The target is an FHA domain-containing protein from Boletales.

Target sequence: MSTKLSPSITLSPSDASFSFHTKSISLPPNTRVLLSPELNASEKSSTANGWFPASSGSVSLSAPHAEIWAQAGQVLIRDHRSLYGTYVNGIKIEQQTLLQSGDIVTLGVQLRRSKDIPNYITDQQLKPIIATVTLKGI

Starting minibinder sequence: SEELSEEELEERRIELEKEFKKVHKEFLEVLERLRKSGKISEEEYEDMRERLKNHRKDIERLLEKAKKGENSQALLNNVLIMILKRKSLISELQ

Computed backbone of the complex, before any changes:
Amino acid sequence: MSTKLSPSITLSPSDASFSFHTKSISLPPNTRVLLSPELNASEKSSTANGWFPASSGSVSLSAPHAEIWAQAGQVLIRDHRSLYGTYVNGIKIEQQTLLQSGDIVTLGVQLRRSKDIPNYITDQQLKPIIATVTLKGI
Amino acid sequence: SEELSEEELEERRIELEKEFKKVHKEFLEVLERLRKSGKISEEEYEDMRERLKNHRKDIERLLEKAKKGENSQALLNNVLIMILKRKSLISELQ
């Protein structure tokens, strides 16, 4: 049978991102991986899934915010009509969009600190999720 | 200890729910004004209405988790940030 690796995507945080540990997520056939803040105990963030910590993650993420999947030798992303949008290489996506290694995916938007933002909201929480994509097994 | 009591967390939840309802109503009013003035198309109006509906469901899900005993400072901080980003969008649209 084929010796080709199963498709996977690596999401590596940029310096400007809300901090998260690099993720390596399997993309088996007929599976859509949600990019989402944690919703309950059964949906805990890990380096192998698309859940982001709610308590220390970007709170501007919609639940779900976006999804990724592998199809016909390609990896695709779609925004789930999030309020703030999903961006690939700085361009807001309006439909399913092809991902390539080296692409930069942004979930949400950066907020600027202002007097309307209480001090207990950290600067980290104002940052979007920003990740560099690396594809394997494609 | 810095932990808030269940009663203090519940009070904060109620306050955030009130603030969200106010901000949601304000956002819809802004969208309606933009549609009536012709500054956005009917398609753009309906798309934003749908995004607001989805965002409301996200906030309501978190608030319901808090009401059912999964309340925490961190969860309520997430709700506050979602409200603040709505206020930022309202400001940009005006």
């Amino acid at each position: 049978m084929s010796t080709k690796l199963s498709p996977s995507i690596t999401l590596s945080p940029s310096d400007a991102s809300f901090s998260f540990h690099t993720k390596s997520i399997s993309l088996p056939p007929n599976t859509r991986v949600l990019l989402s803040p944690e919703l309950n105990a059964s949906e805990k963030s890990s380096t192998a899934n698309g859940w982001f910590p709610a308590s220390s993650g970007s709170v501007s993420l919609s639940a779900p915010h976006a999804e990724i999947w592998a199809q016909a030798g390609q990896v695709l992303i779609r925004d789930h009509r999030s309020l703030y949008g999903t961006y690939v290489n700085g361009i807001k996506i309006e439909q399913q969009t092809l991902l390539q290694s080296g692409d930069i995916v942004t979930l949400g938007v950066q907020l600027r600190r202002s007097k309307d933002i209480p001090n207990y909201i950290t600067d980290q929480q104002l940052k979007p999720i920003i990740a560099t994509v690396t594809l394997k097994g494609i | 200890s810095e932990e808030l009591s269940e009663e203090e967390l519940e009070e904060r939840r109620i306050e955030l729910e009130k603030e969200f309802k106010k901000v949601h109503k304000e956002f819809l009013e802004v969208l309606e004004r933009l549609r009536k003035s012709g500054k956005i198309s009917e398609e753009e109006y309906e798309d934003m209405r749908e995004r607001l509906k989805n965002h409301r469901k996200d906030i309501e899900r978190l608030l319901e988790k808090a009401k059912k005993g999964e309340n925490s400072q961190a969860l309520l901080n997430n709700v506050l940030i979602m409200i603040l980003k709505r206020k930022s969008l309202i400001s940009e649209l005006q």

Every structure and effect on binding described here is computed, and should be read as a model's presumably reasonable guess rather than a measurement.

The first mutant has lysine in place of Met82, in the binder's third helix, and is predicted to diminish binding greatly relative to the starting design, which remains the reference. The methionine only grazes target Val59 and Tyr84, yet with lysine the binder cannot be placed reliably. A charge may be poorly tolerated beside these largely nonpolar residues.

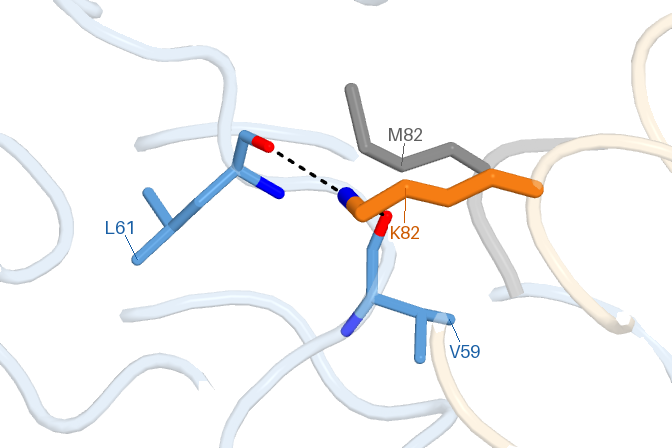
Lysine (orange) in place of binder Met82 (gray), with target Val59 and Leu61 in blue. Only one of the repeated predictions is pictured each time, with dashes for its possible hydrogen bonds; a bond that most other predictions lack is treated as absent in the text.

Phenylalanine in place of Asn78, together with arginine in place of Leu84, both in the third helix, is far inferior by the score. In the reference, Asn78 rests against target Val59 and Leu84 against target Ile117, whereas the mutant's pose is uncertain. Either added bulk or a charge at a hydrophobic contact could be responsible.

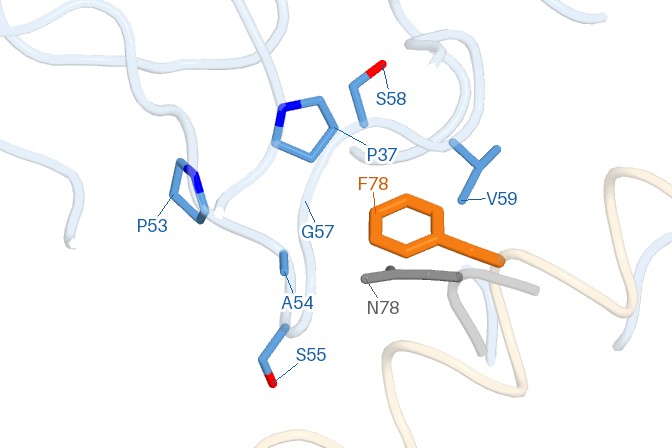
Phenylalanine in place of binder Asn78, with target residues including Pro37, Ala54 and Val59.

Valine in place of Ile81, also in the third helix, is predicted to boost binding greatly. Isoleucine touches target Val59 and Ile121, while valine keeps only Ile121. In the binder's second helix, Leu52 gains contact with target Leu83, and His55 with target Tyr84. The smaller side chain may let the binder settle closer to that target loop. This mutant becomes the reference.

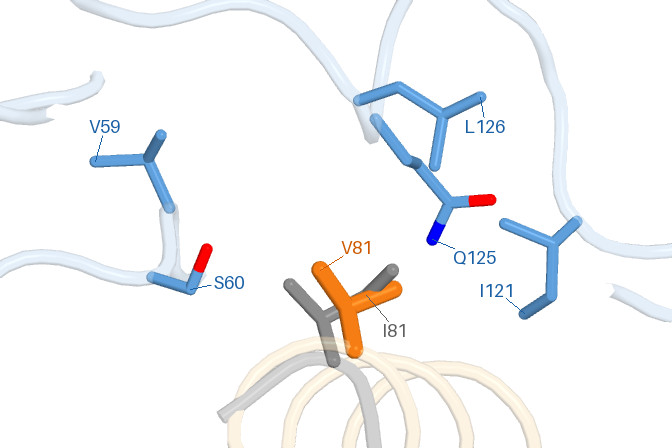
Valine in place of binder Ile81, with target Val59, Ser60, Ile121, Gln125 and Leu126.

With glutamate in place of Lys53, in the second helix, predicted binding is essentially unchanged. Neither side chain has a lasting contact with the target, which probably explains why reversing the charge matters so little. The change is not kept.

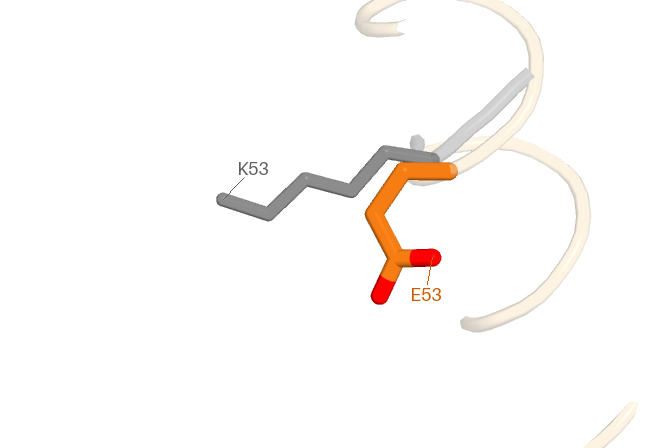
Glutamate in place of binder Lys53, with no target residue near enough to show.

A mutant with alanine in place of His55, in the second helix, and lysine in place of Glu70, in a binder loop, is inferior by the score. Histidine lies against target Leu83 and Tyr84, but alanine reaches only Leu83. Binder Asn78 gains a hydrogen bond to the backbone of target Ala54, and position 70 engages the target in neither form. Losing the histidine ring is a plausible cause, though the two changes are not separated.

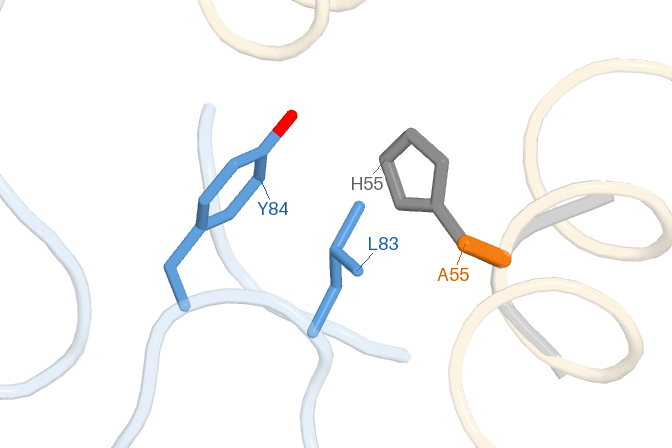
Alanine in place of binder His55, with target Leu83 and Tyr84.

Leucine in place of Arg51, in the second helix, is predicted to diminish binding sharply. Despite lying near the like charge of target Lys92, the arginine forms a salt bridge with target Asp79, hydrogen-bonds to the backbone of target Ser82, and runs along target Arg81, Ser82 and Leu83. A leucine side chain can supply neither polar interaction, which may be why no dependable pose emerges.

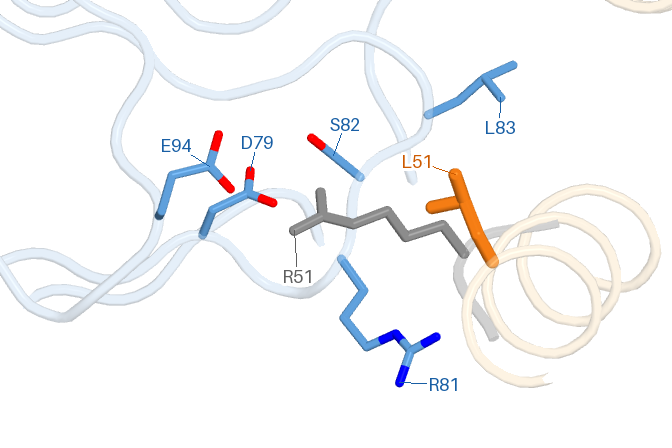
Leucine in place of binder Arg51, with target Asp79, Arg81, Ser82, Leu83 and Glu94.

Tryptophan in place of Arg51, paired with threonine in place of Asp58 in the same helix, is far inferior by the score. The pair removes both the arginine that bridges to target Asp79 and the aspartate that hydrogen-bonds to the backbone of target Ala63, and the binder's placement becomes uncertain. This fits a need for arginine, although threonine may contribute.

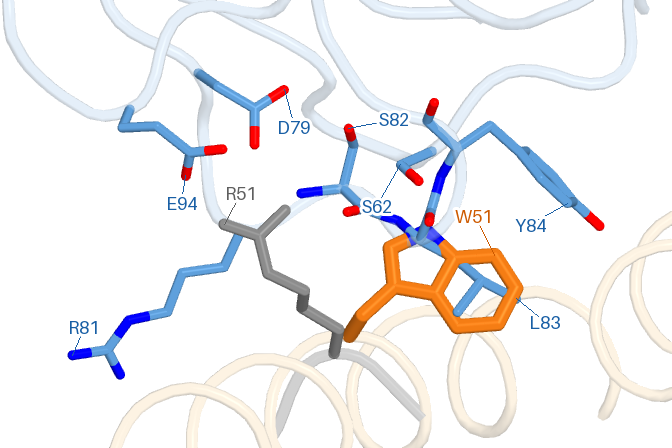
Tryptophan in place of binder Arg51, overlaid on the reference pose, with target residues including Asp79, Arg81 and Leu83.

Combining leucine in place of Phe27, in the first helix, with asparagine in place of Asp58 is predicted to diminish binding. Neither residue at position 27 holds a target contact. At position 58, the hydrogen bond moves from the backbone of target Ala63 to that of Leu61, and a contact with target Pro37 appears. Binder Asn78 gains a hydrogen bond to target Gln125, while the backbone of binder Met82 loses one to target Tyr84. The decline cannot be assigned to either change alone.

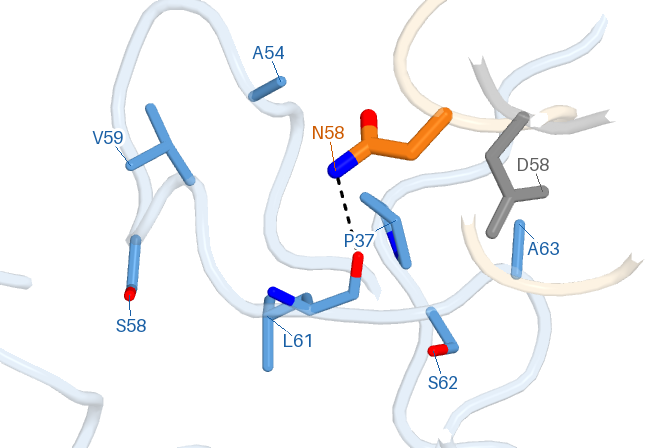
Asparagine in place of binder Asp58, with target residues including Pro37, Leu61, Ser62 and Ala63.

Tyrosine in place of Phe27 is far inferior by the score. Neither ring touches the target consistently, so the contacts do not explain the result. One possibility is that the added hydroxyl disturbs packing among the binder's own helices.

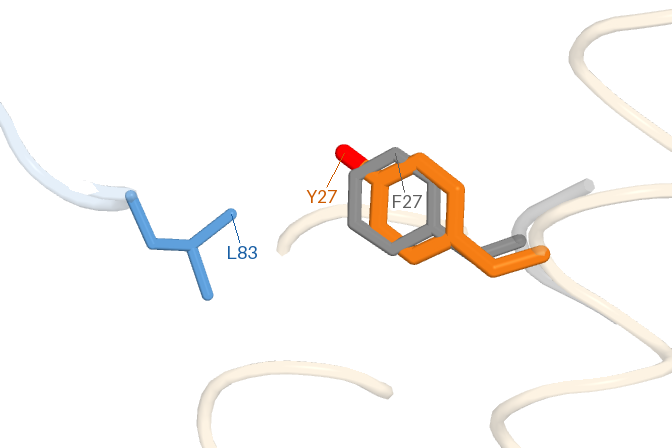
Tyrosine in place of binder Phe27, with target Leu83.

Valine in place of Phe27 is predicted to diminish binding greatly. There is no persistent target contact to lose here, yet the mutant cannot be positioned with confidence. Together with the tyrosine result, this suggests that both the size and the nonpolar character of phenylalanine help to shape the binder.

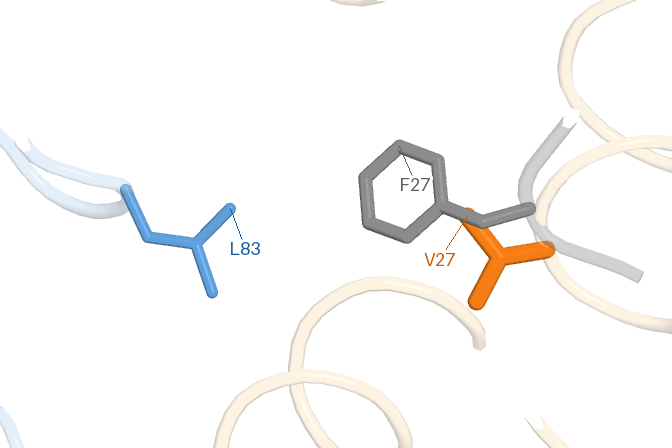
Valine in place of binder Phe27, with target Leu83.

With lysine in place of Leu52, in the second helix, the design is far inferior by the score. The leucine sits against target Leu83, which lysine only brushes. A charged side chain is probably a poor partner for this hydrophobic spot.

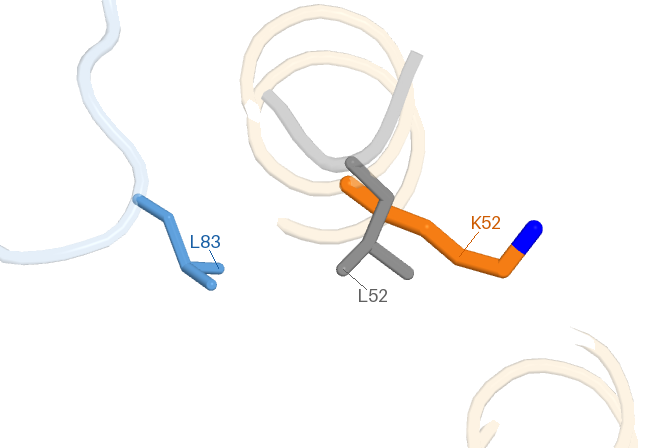
Lysine in place of binder Leu52, with target Leu83.

Tyrosine in place of Arg86, in the third helix, is predicted to diminish binding sharply. Arginine makes glancing contact with target Leu83 and Tyr84, and tyrosine maintains none. Binder Arg51 and Leu52 also lose contact with target Leu83, as binder Arg12 loses its packing against target Tyr120. The rigid ring may unsettle the wider interface.

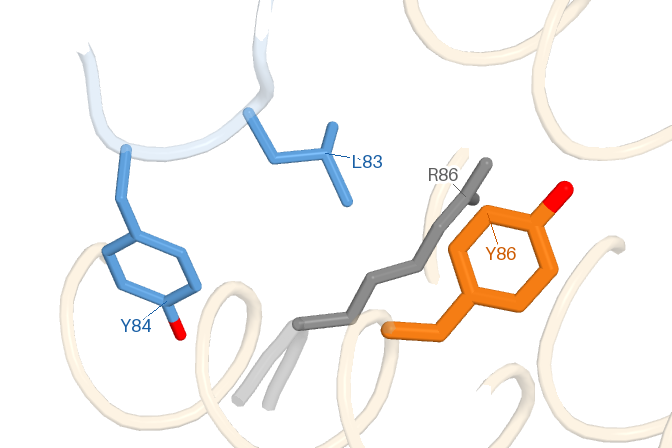
Tyrosine in place of binder Arg86, with target Leu83 and Tyr84.

A mutant carrying tyrosine in place of His55 and methionine in place of Leu84 is far inferior by the score. The binder adopts a different pose, in which methionine still meets target Ile117 but tyrosine lacks histidine's contacts with target Leu83 and Tyr84. The larger ring may not fit there, though neither change is tested alone.

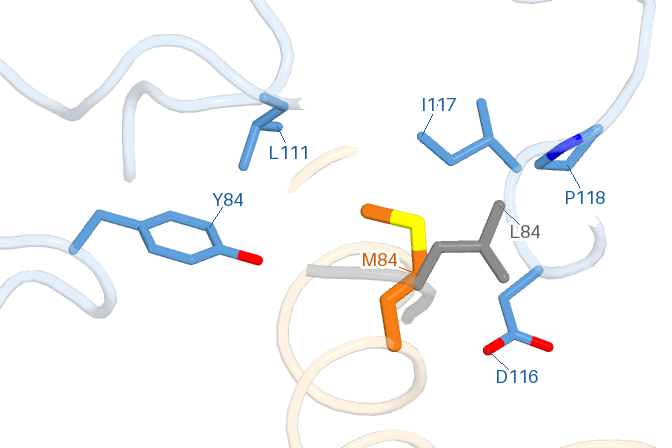
Methionine in place of binder Leu84, with target Tyr84, Leu111, Asp116, Ile117 and Pro118.

Methionine in place of Leu89, in the third helix, is about level with the reference by the score. It retains leucine's contact with target Leu83 and also reaches target Tyr84. A flexible hydrophobic side chain seems acceptable here without offering an advantage, and leucine stays.

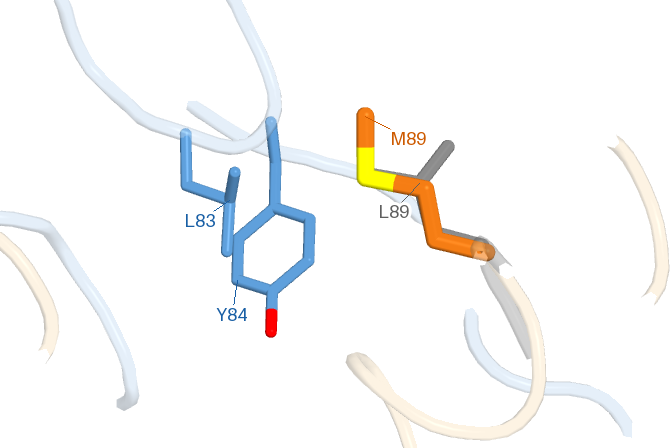
Methionine in place of binder Leu89, with target Leu83 and Tyr84.

Histidine in place of Leu75 with glutamine in place of Arg86, both in the third helix, is predicted to boost binding. Position 75 makes no sustained target contact before or after. Where arginine only skims target Leu83 and Tyr84, glutamine nestles against Leu83 and its backbone hydrogen-bonds to Tyr84. Binder Phe27 now touches target Leu83, binder Lys85 lies against target Val109, and binder Asn54 hydrogen-bonds to the backbone of target Arg81. A shorter, neutral side chain may suit the surroundings of target Leu83, but the gain belongs to the pair. Both changes join Val81 in the new reference.

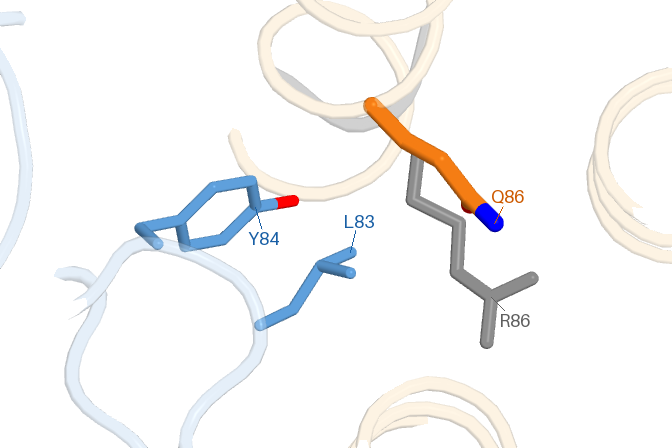
Glutamine in place of binder Arg86, with target Leu83 and Tyr84.

Glutamate in place of Arg51, combined with phenylalanine in place of Met82, is far inferior by the score. The pose changes, and glutamate keeps none of arginine's contacts, including the salt bridge to target Asp79. Binder position 82 trades its backbone hydrogen bond to target Tyr84 for contact with target Leu83. Repulsion between glutamate and target Asp79 is a likely factor, although phenylalanine's share is unknown.

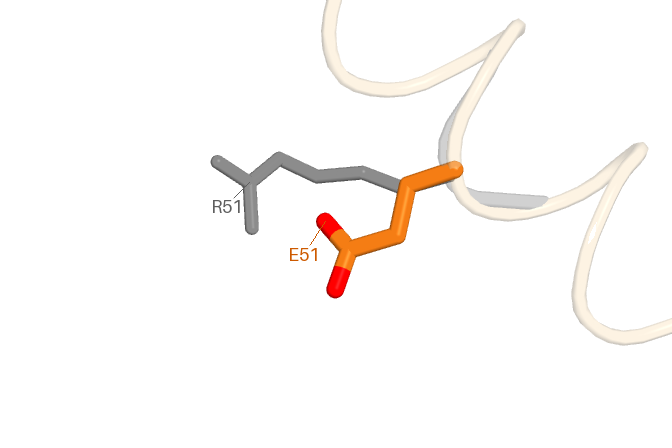
Glutamate in place of binder Arg51, with the reference binder overlaid on the mutant's pose and no target residue near enough to show.

Asparagine in place of Lys65, in the second helix, and leucine in place of Ala74, in the third, together leave predicted binding about the same. The lysine's salt bridge to target Glu38 disappears. Leucine meets target Ser55, Gly57 and Ser58, whereas alanine meets Ser56, and binder Val81 gains contact with target Leu126. The effects may cancel or may each be small, and neither change is carried forward.

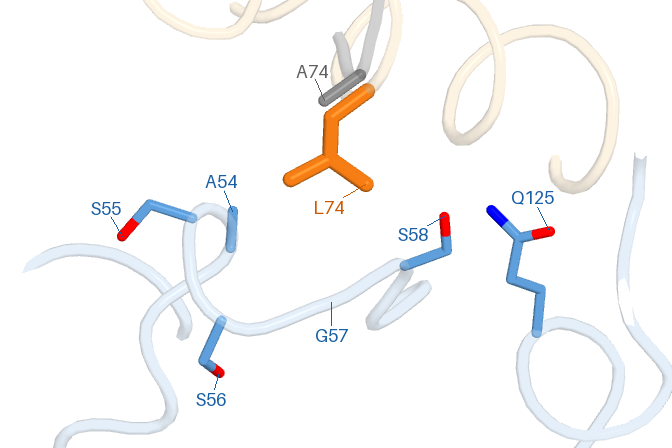
Leucine in place of binder Ala74, with target Ala54 through Ser58 and Gln125.

Tryptophan in place of Leu89 is predicted to diminish binding. Like methionine, it touches target Tyr84 as well as Leu83. However, binder Phe27 and Gln86 lose contact with target Leu83, and binder His55 loses its hydrogen bond to target Tyr84. The bulky indole probably crowds the other side chains gathered around this loop, and the reference stands.

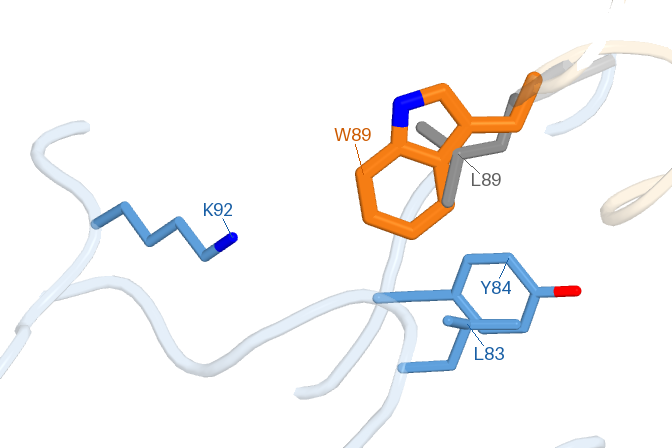
Tryptophan in place of binder Leu89, with target Leu83, Tyr84 and Lys92.

The best design overall has histidine in place of Leu75, valine in place of Ile81 and glutamine in place of Arg86. It is far superior to the starting design by the score, and its interface is predicted with confidence.

Final sequence: SEELSEEELEERRIELEKEFKKVHKEFLEVLERLRKSGKISEEEYEDMRERLKNHRKDIERLLEKAKKGENSQAHLNNVLVMILKQKSLISELQ

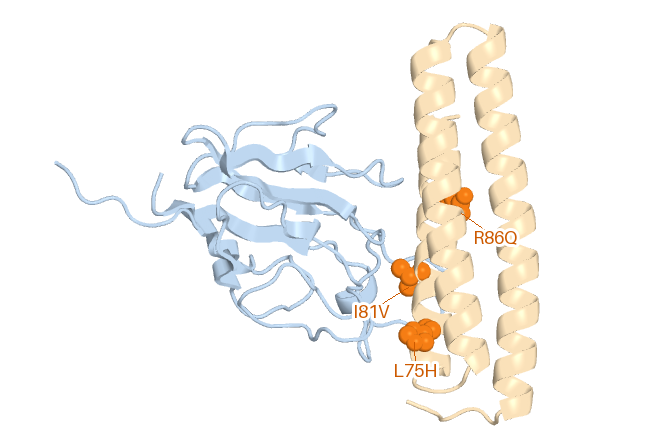
The whole final complex, with the target in pale blue, the binder in pale orange and the side chains that differ from the start as orange spheres.

The predictions favor a binder that closely surrounds target Leu83 and Tyr84. On the binder, this means hydrophobic Leu52, histidine at 55, methionine at 82, and leucine or methionine at 89, backed by phenylalanine at 27. Arginine is favored at binder position 51, where it pairs with target Asp79 and hydrogen-bonds to the backbone of target Ser82. Valine is preferred to the larger isoleucine at binder position 81, facing target Ile121, and glutamine at 86 is favored in combination with histidine at 75. In the modelled complex, binder Leu80 and Leu84 cover the target's Ile117 to Ile121 loop, binder Lys85 lies along target Tyr84, Val109 and Leu111, and binder Asp58 bonds to the backbone of target Ala63, although no mutant isolates their contributions.

The predictions argue against replacing binder Arg51 or Phe27, placing lysine at 52 or 82, or introducing a large ring such as tyrosine at 86 or tryptophan at 89. Replacing binder His55 also looks unfavorable, on the evidence of paired changes only. Extra contacts at a changed residue are not enough in themselves, and the favored designs are those that draw several binder side chains around target Leu83 and Tyr84 without crowding them.